A minibinder against a Streptosporangium carrier domain-containing protein

The binder covers a patch of helices and loops on its target, a carrier domain-containing protein from Streptosporangium. One target helix presents leucine, valine and isoleucine side chains, with a serine at one end and acidic residues at the other, while neighbouring loops expose backbone groups. The starting design, a helical protein of 64 residues, meets this surface with its first two helices and the loop between them.

Target sequence: MTEPLAIGIAGMISTACEGRLTPEEILGSDISLSALGVTSLAVLRLIDAVEERFDVLLDLGGSAAYLDSFPLLVGHVDATLASRVVVVEIARSR

Starting design: SDELRRRARQYARVLFRMYPNISLEEAAEAIKEHLPGLSEEEVMEILEEVIEELREERRRRRRQ

A model of the two together, with the target as the first chain:
């Protein structure tokens, strides 16, 4: 089984595509998201979904290569989460 | 405003890099659908600016 993060992101990609790709198709594929048929609009939806879900800011100022590769996208999100202070306790203290 | 235009520029850079053969019409439709607070005229202006920025970046890399 893939990691929980990878499964979650595959679900977000599927949702951004309005179900045209299943999470299973994304998890099982070795080709780029654009080659799988992920559209320009779906990519924009995906960016926002990931940022909202994980409370992160994706690096959009550089290369887009990681956004086109499912394993690189998962790795990028994982690294971003590892590098920030988790604010769960702050949110609960409101 | 300035915040929406900034985000639209970020999106435009992603689209042009990830979909290098995307038409202006397709890119504009995606951005307008995703950010309905921007007019078509604003989106087209941003797309043209970003295309020129990316062409300049490519020219500078070739010289270096």
């Amino acid at each position: 089984m893939t990691e929980p993060l990878a499964i979650g992101i595959a679900g977000m990609i599927s949702t951004a595509c309005e179900g045209r790709l299943t999470p299973e198709e994304i998890l099982g594929s070795d080709i780029s998201l654009s080659a799988l048929g992920v559209t320009s609009l779906a990519v924009l939806r995906l960016i926002d979904a990931v940022e909202e879900r994980f409370d992160v800011l994706l690096d959009l100022g550089g290369s887009a290569a990681y956004l086109d590769s499912f394993p690189l996208l998962v790795g990028h999100v994982d690294a971003t989460l590892a590098s920030r202070v988790v604010v769960v306790e702050i949110a609960r203290s409101r | 405003s300035d915040e929406l235009r900034r985000r639209a520029r970020q999106y435009a850079r992603v689209l042009f890099r990830m979909y290098p053969n995307i038409s202006l019409e397709e890119a504009a439709e995606a951005i307008k659908e995703h950010l309905p607070g921007l007019s078509e005229e604003e989106v087209m202006e941003i797309l043209e600016e970003v295309i020129e920025e990316l062409r300049e970046e490519r020219r500078r890399r070739r010289r270096q």

All structures and binding changes here are computed predictions, not measurements. Each variant is made from, and compared with, the current lead, the best design so far. Residues belong to the binder unless marked as the target's.

(1) Arg7→Ile + Arg17→His — predicted effect: strongly unfavorable for binding. In the first helix, Arg7 forms salt bridges with target Asp48 and Glu51, and Arg17 hydrogen-bonds to the backbone of target Gly62. The variant cannot be placed reliably on the target. Lost charge pairing is a plausible cause, although either edit could contribute.

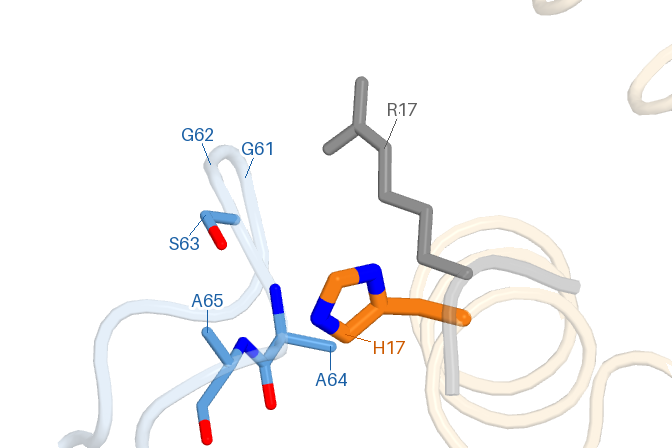
Arg17→His is overlaid on the earlier pose beside target Gly61 to Ala65, with the old side chain gray, the new one orange and target residues blue. Only one of the repeated predictions is pictured each time, with dashes for its possible hydrogen bonds; the text follows the consensus of the predictions, so the two can differ.

(2) Tyr11→Arg + Tyr19→Ser makes predicted binding much weaker. Tyr11, in the first helix, rests on target Leu44 and hydrogen-bonds to target Asp48. Tyr19, in the loop, lies against target Ser34, Thr39, Ser40 and Val43 and bonds to the backbone of target Val38 and Thr39. No dependable pose emerges, perhaps because removing both rings sacrifices too much packing.

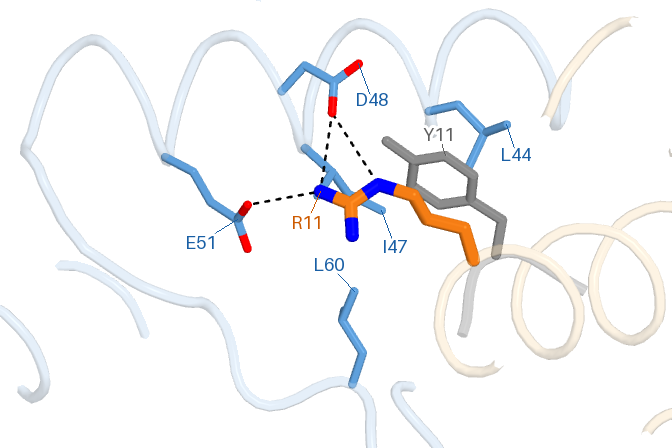
Tyr11→Arg is shown with target Leu44, Ile47, Asp48, Glu51 and Leu60.

(3) If we introduce Tyr19→Leu + Glu26→Ser, we see much looser modelled binding. Of the tyrosine's partners, Leu19 keeps only target Ser40. In the second helix, Ser26 merely grazes that serine, to which Glu26 hydrogen-bonds. New packing of Tyr11 on target Ile47 and Leu15 on target Val43 apparently cannot compensate.

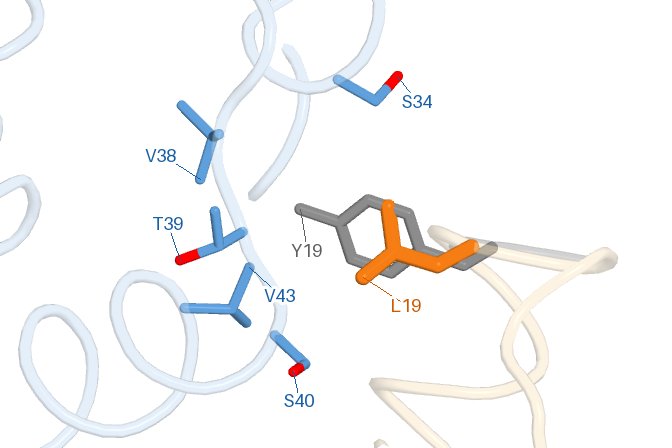
Tyr19→Leu is shown with target Ser34, Val38, Thr39, Ser40 and Val43.

(4) Arg13→Lys + Ala30→Phe — predicted effect: strongly unfavorable for binding. Arg13, in the first helix, only brushes target Gly61, whereas Ala30, in the second, sits against target Ser40 and Leu41. A phenyl ring may not fit where a methyl group does, but the variant's placement is too uncertain to confirm crowding.

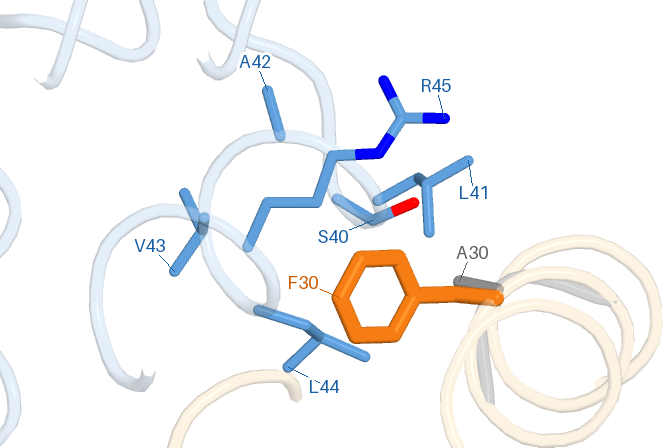
Ala30→Phe is overlaid on the earlier pose beside target Ser40 to Arg45.

(5) Tyr11→Phe + Tyr19→His makes computed binding much weaker. Phe11 lacks the hydroxyl that can bond to target Asp48, and His19 offers a smaller, more polar ring to the site around target Thr39 and Val43. Keeping both positions aromatic seems insufficient, though without a trustworthy pose the new contacts are unknown.

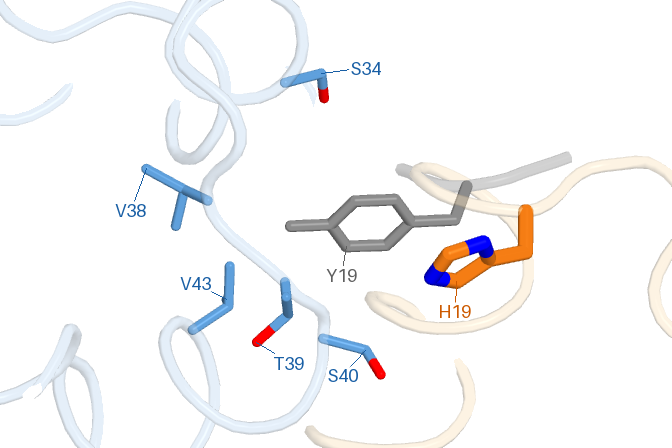
Tyr19→His appears beside target Ser34, Val38, Thr39, Ser40 and Val43.

(6) With Val14→Phe + Tyr19→Met, we see much looser predicted binding. Val14, in the first helix, nestles among target Ile47, Leu60, Ala64 and Leu67. Phenylalanine may overfill this hydrophobic site, while Met19 gives up the tyrosine's flat ring and hydroxyl. Both explanations are tentative, since no reliable complex emerges.

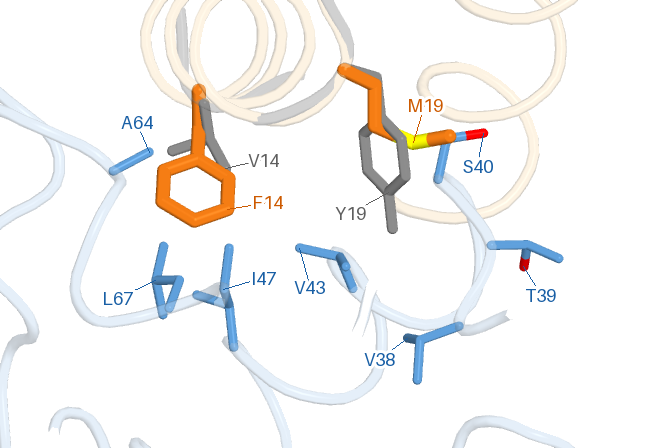
Val14→Phe + Tyr19→Met is overlaid on the earlier pose near target Thr39, Val43, Ile47 and Leu67.

(7) Arg7→Ile + Ile22→Phe — predicted effect: strongly unfavorable for binding. Ile7 cannot pair with target Asp48 and Glu51, and Phe22 enlarges a loop residue that hardly reaches target Ser40. The pose is again uncertain. The edit shared with the first variant suggests that Arg7 matters, without isolating it.

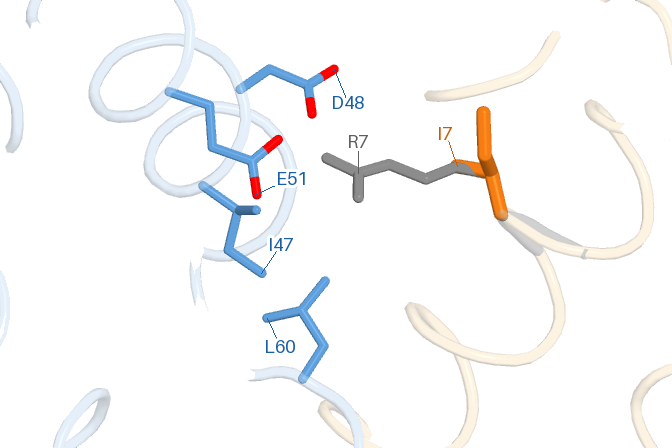
Arg7→Ile is overlaid on the earlier pose near target Ile47, Asp48, Glu51 and Leu60.

(8) Arg17→Gln + Met18→Val makes predicted binding stronger. At the end of the first helix, Gln17 keeps the backbone hydrogen bond to target Gly62 and adds both a backbone bond and packing with target Ala64. Val18 retains contact with target Asp68 but loses the methionine's reach to target Val43 and Leu67. Elsewhere, Tyr11 gains target Ile47, and Arg13 bonds to the backbone of target Gly61. The shorter side chains may let the helix settle better. Both edits pass into the current lead.

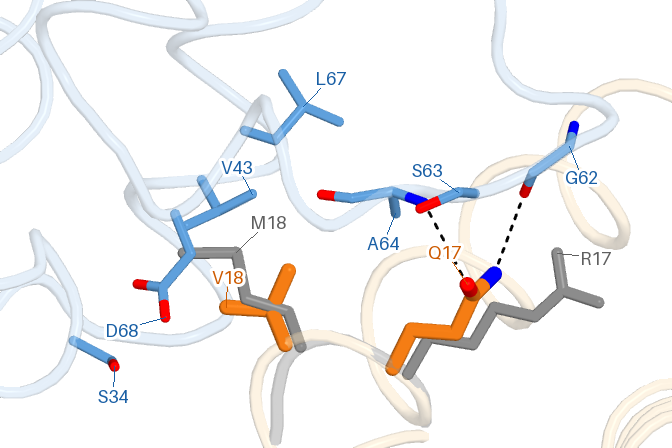
Arg17→Gln + Met18→Val is shown with target Val43, Gly62, Ala64, Leu67 and Asp68.

(9) If we introduce Arg13→Asn + Glu33→Leu, we see steady modelled binding. Asn13 bonds to the backbone of target Leu60 and Gly62 instead of target Gly61. Leu33, in the second helix, leans on target Leu41 as the glutamate does. Gln17 gains packing with target Ser63, while Glu26 loses its bond to target Ser40. These exchanges appear to balance, and neither edit is kept.

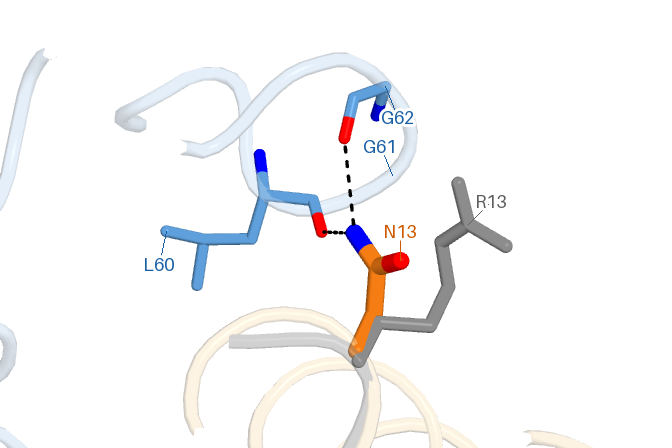
Arg13→Asn is shown with target Leu60, Gly61 and Gly62.

(10) Arg13→Tyr + Glu26→Ser — predicted effect: neutral for binding. Tyr13 trades a backbone hydrogen bond for packing against target Gly61 and Gly62, and Ser26 lets go of target Ser40. Tolerance of Ser26 here points toward Leu19 as the likelier liability in the third variant, although the backgrounds differ. The current lead stands.

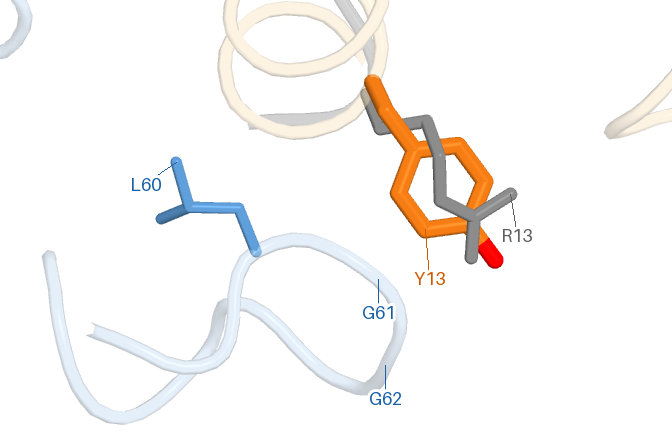
Arg13→Tyr appears beside target Leu60, Gly61 and Gly62.

(11) Gln10→Tyr + Ala30→Ser makes computed binding stronger. In the first helix, Gln10 touches target Leu60; Tyr10 instead spreads over target Ile47, Leu58 and Asp59 and bonds to the backbone of target Leu58. Ser30 preserves the alanine's packing and adds a hydrogen bond to target Ser40. Arg7 gains a salt bridge with target Asp59, while Arg13 and Gln17 lose their bonds to target Gly61 and Gly62, respectively. Either new side chain could supply the advantage, and both join the current lead.

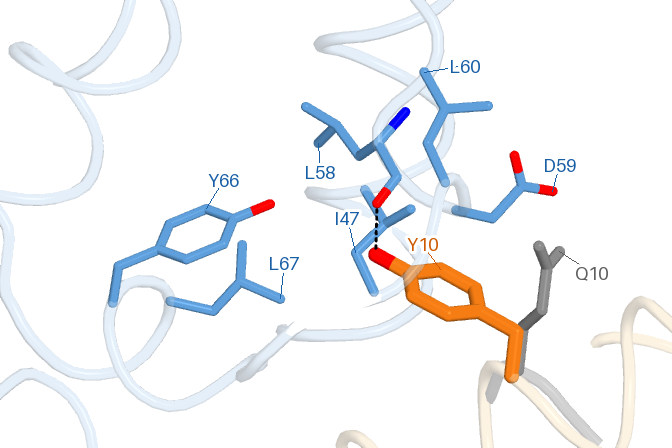
Gln10→Tyr is shown with target Ile47, Leu58, Asp59 and Leu60.

(12) With Tyr11→Phe + Glu48→Arg, we see much looser predicted binding. Phe11 still covers target Leu44 and Ile47 but cannot hydrogen-bond to target Asp48, and Tyr10 loses its packing against target Leu58. Binder position 48, in the third helix, makes no lasting target contact with either side chain. These modest contact changes do not clearly explain so large a loss.

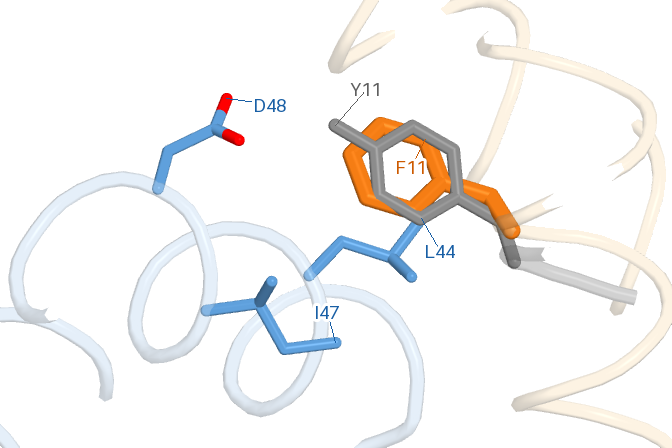
Tyr11→Phe is shown with target Leu44, Ile47 and Asp48.

(13) Tyr10→Gln + Tyr19→Phe — predicted effect: neutral for binding. Phe19 loses the backbone hydrogen bonds but keeps the ring's packing and extends it to target Val38, suggesting that the ring matters more than the hydroxyl. Gln10 returns to target Leu60, and Arg7 loses target Asp59. In possible compensation, Val14 regains target Leu60, and Arg13 and Gln17 recover their bonds to the target glycines. The current lead is unchanged.

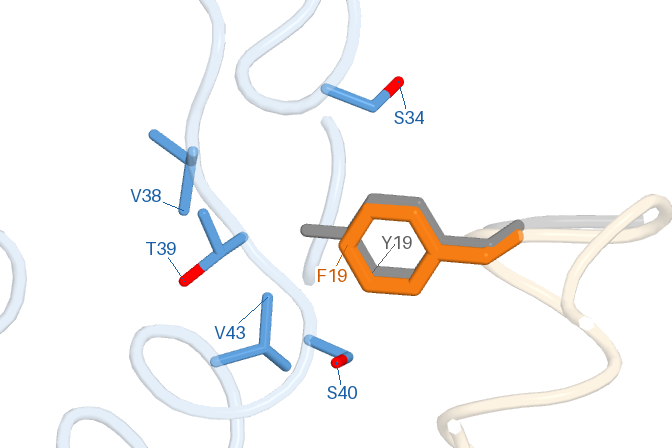
Tyr19→Phe is shown with target Ser34, Val38, Thr39, Ser40 and Val43.

(14) Tyr11→Phe + Tyr19→Phe makes predicted binding essentially no different. The hydrogen bonds to target Asp48, Val38 and Thr39 from these positions disappear, yet both rings keep their packing, and Val18 gains target Leu67. Nonpolar contact seems able to sustain both sites in this setting. Neither edit is carried forward.

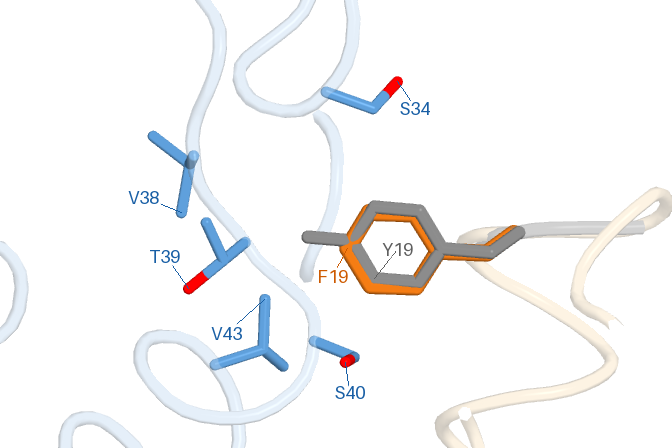
Tyr19→Phe appears among target Ser34, Val38, Thr39, Ser40 and Val43.

(15) If we introduce Tyr11→Phe + Val43→Ile, we see much looser modelled binding. Phe11 has no stable hold on target Leu44, Ile47 or Asp48, and Gln17 loses its packing with target Ala64. Binder position 43, in the third helix, lies off the interface before and after. Its extra bulk might disturb the binder's own packing, but the contacts do not establish a cause.

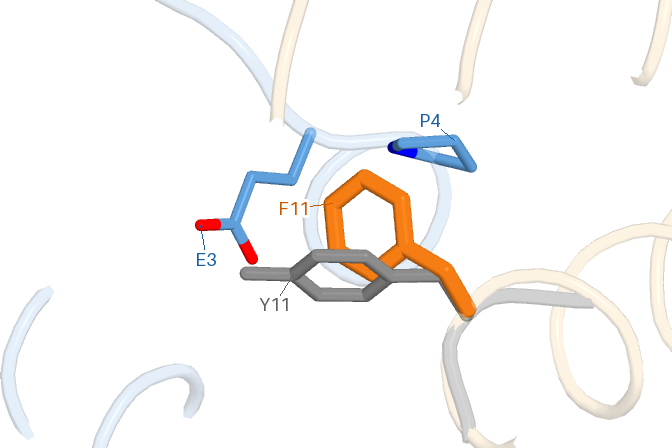
Tyr11→Phe is shown near target Glu3 and Pro4, with the earlier binder overlaid on the new pose.

(16) Tyr10→Gln + Glu29→Asp — predicted effect: neutral for binding. Gln10 again exchanges the tyrosine's contacts for target Leu60, Arg7 loses target Asp59, and the bonds to target Gly61 and Gly62 return. Position 29, in the second helix, has no persistent target partner. Position 10 thus seems to support two comparable arrangements, which cautions against crediting Tyr10 alone for the earlier gain. The current lead remains.

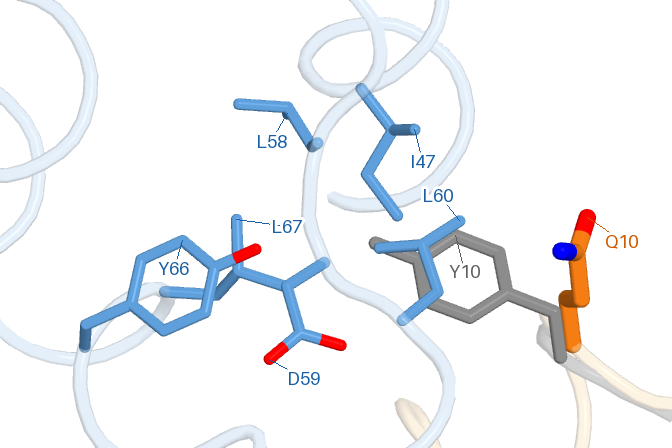
Tyr10→Gln is shown with target Ile47, Leu58, Asp59 and Leu60.

(17) Glu3→Ala + Tyr11→Phe leaves computed binding about the same. Position 3, early in the first helix, stays clear of the interface. Phe11 loses the bond to target Asp48 but holds target Leu44 and Ile47. Since Phe11 is tolerated again, the large losses in variants 12 and 15 may stem from their third-helix edits, alone or combined with it. Neither edit is retained.

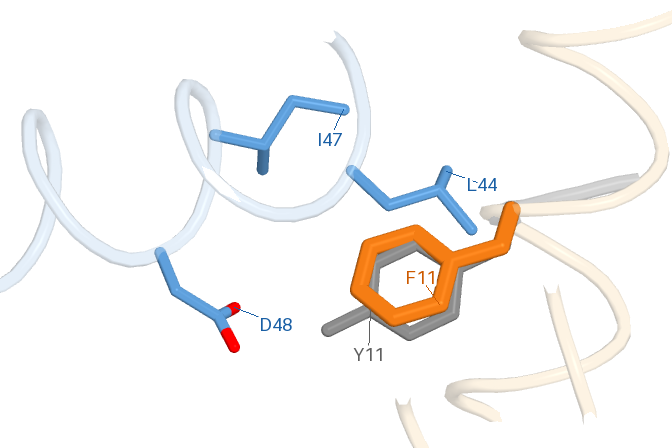
Tyr11→Phe appears beside target Leu44, Ile47 and Asp48.

(18) With Arg7→Leu + Glu33→Ser, we see much looser predicted binding. Leucine cannot reproduce the salt bridges to target Asp48, Glu51 and Asp59, and serine offers less surface to target Leu41. The variant has no credible pose, but the result agrees with the other variants that remove the charge at position 7.

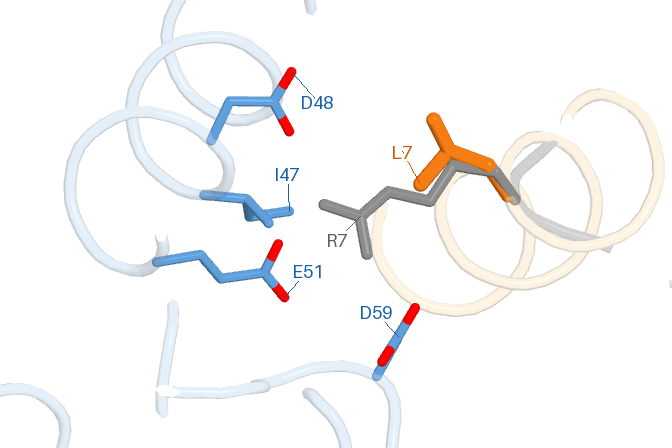
Arg7→Leu is overlaid on the earlier pose near target Ile47, Asp48, Glu51 and Asp59.

(19) Arg6→Tyr + Tyr11→Glu — predicted effect: strongly unfavorable for binding. In the first helix, Tyr6 forfeits the arginine's salt bridge with target Asp59. Glu11 still touches target Leu44 but loses target Ile47 and brings a negative charge close to target Asp48. The binder shifts, Arg7 parts from target Asp59, and Tyr10 loses its packing with target Ile47 and its bond to target Leu58. Lost attraction and new repulsion probably act together.

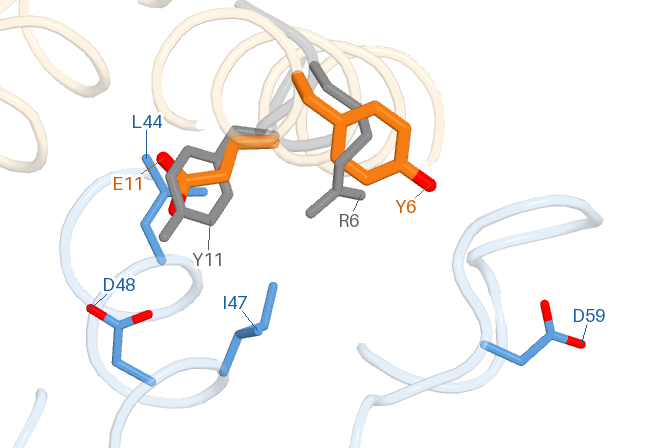
Arg6→Tyr + Tyr11→Glu is shown with target Leu44, Ile47, Asp48 and Asp59.

The best design overall is variant 11, which carries Gln10→Tyr + Arg17→Gln + Met18→Val + Ala30→Ser. It is predicted to bind better than the starting design, and its interface is modelled with confidence.

Final design: SDELRRRARYYARVLFQVYPNISLEEAAESIKEHLPGLSEEEVMEILEEVIEELREERRRRRRQ

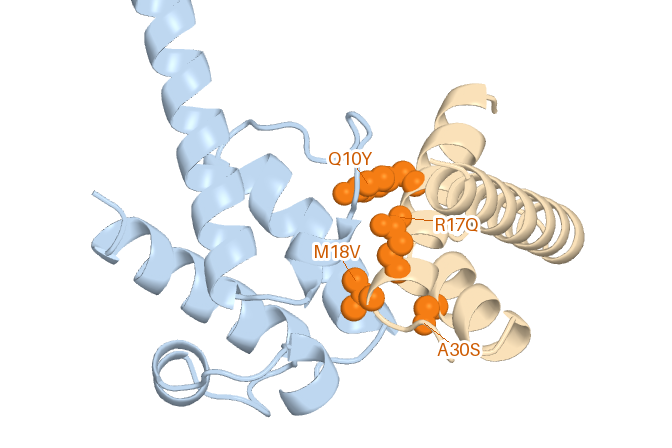
The final complex shows the target in pale blue and the binder in pale orange, with side chains that differ from the start as orange spheres.

Against this target, the predictions favor a nonpolar centre bordered by positive charge. Arg6 and Arg7 face the acidic patch of target Asp48, Glu51 and Asp59. A tyrosine or, in some settings, a phenylalanine at position 11 covers target Leu44 and Ile47, and either ring at position 19 fits beside target Thr39 and Val43. Val14 and Leu15 complete the centre, while His34, never edited, packs and hydrogen-bonds at target Leu44 and Asp48.

Around the rim, the predictions favor Gln17 paired with a compact Val18, and Tyr10 paired with a small, hydrogen-bonding Ser30, although glutamine also serves at position 10. Positions 13, 26 and 33 accept some substitutions. Because edits always come in pairs, the cautions are inferences: avoid neutralizing Arg7, placing a charge at position 11, replacing the six-membered ring at position 19 or adding bulk at positions 14 and 30, and do not assume that third-helix edits are harmless because they lie away from the target.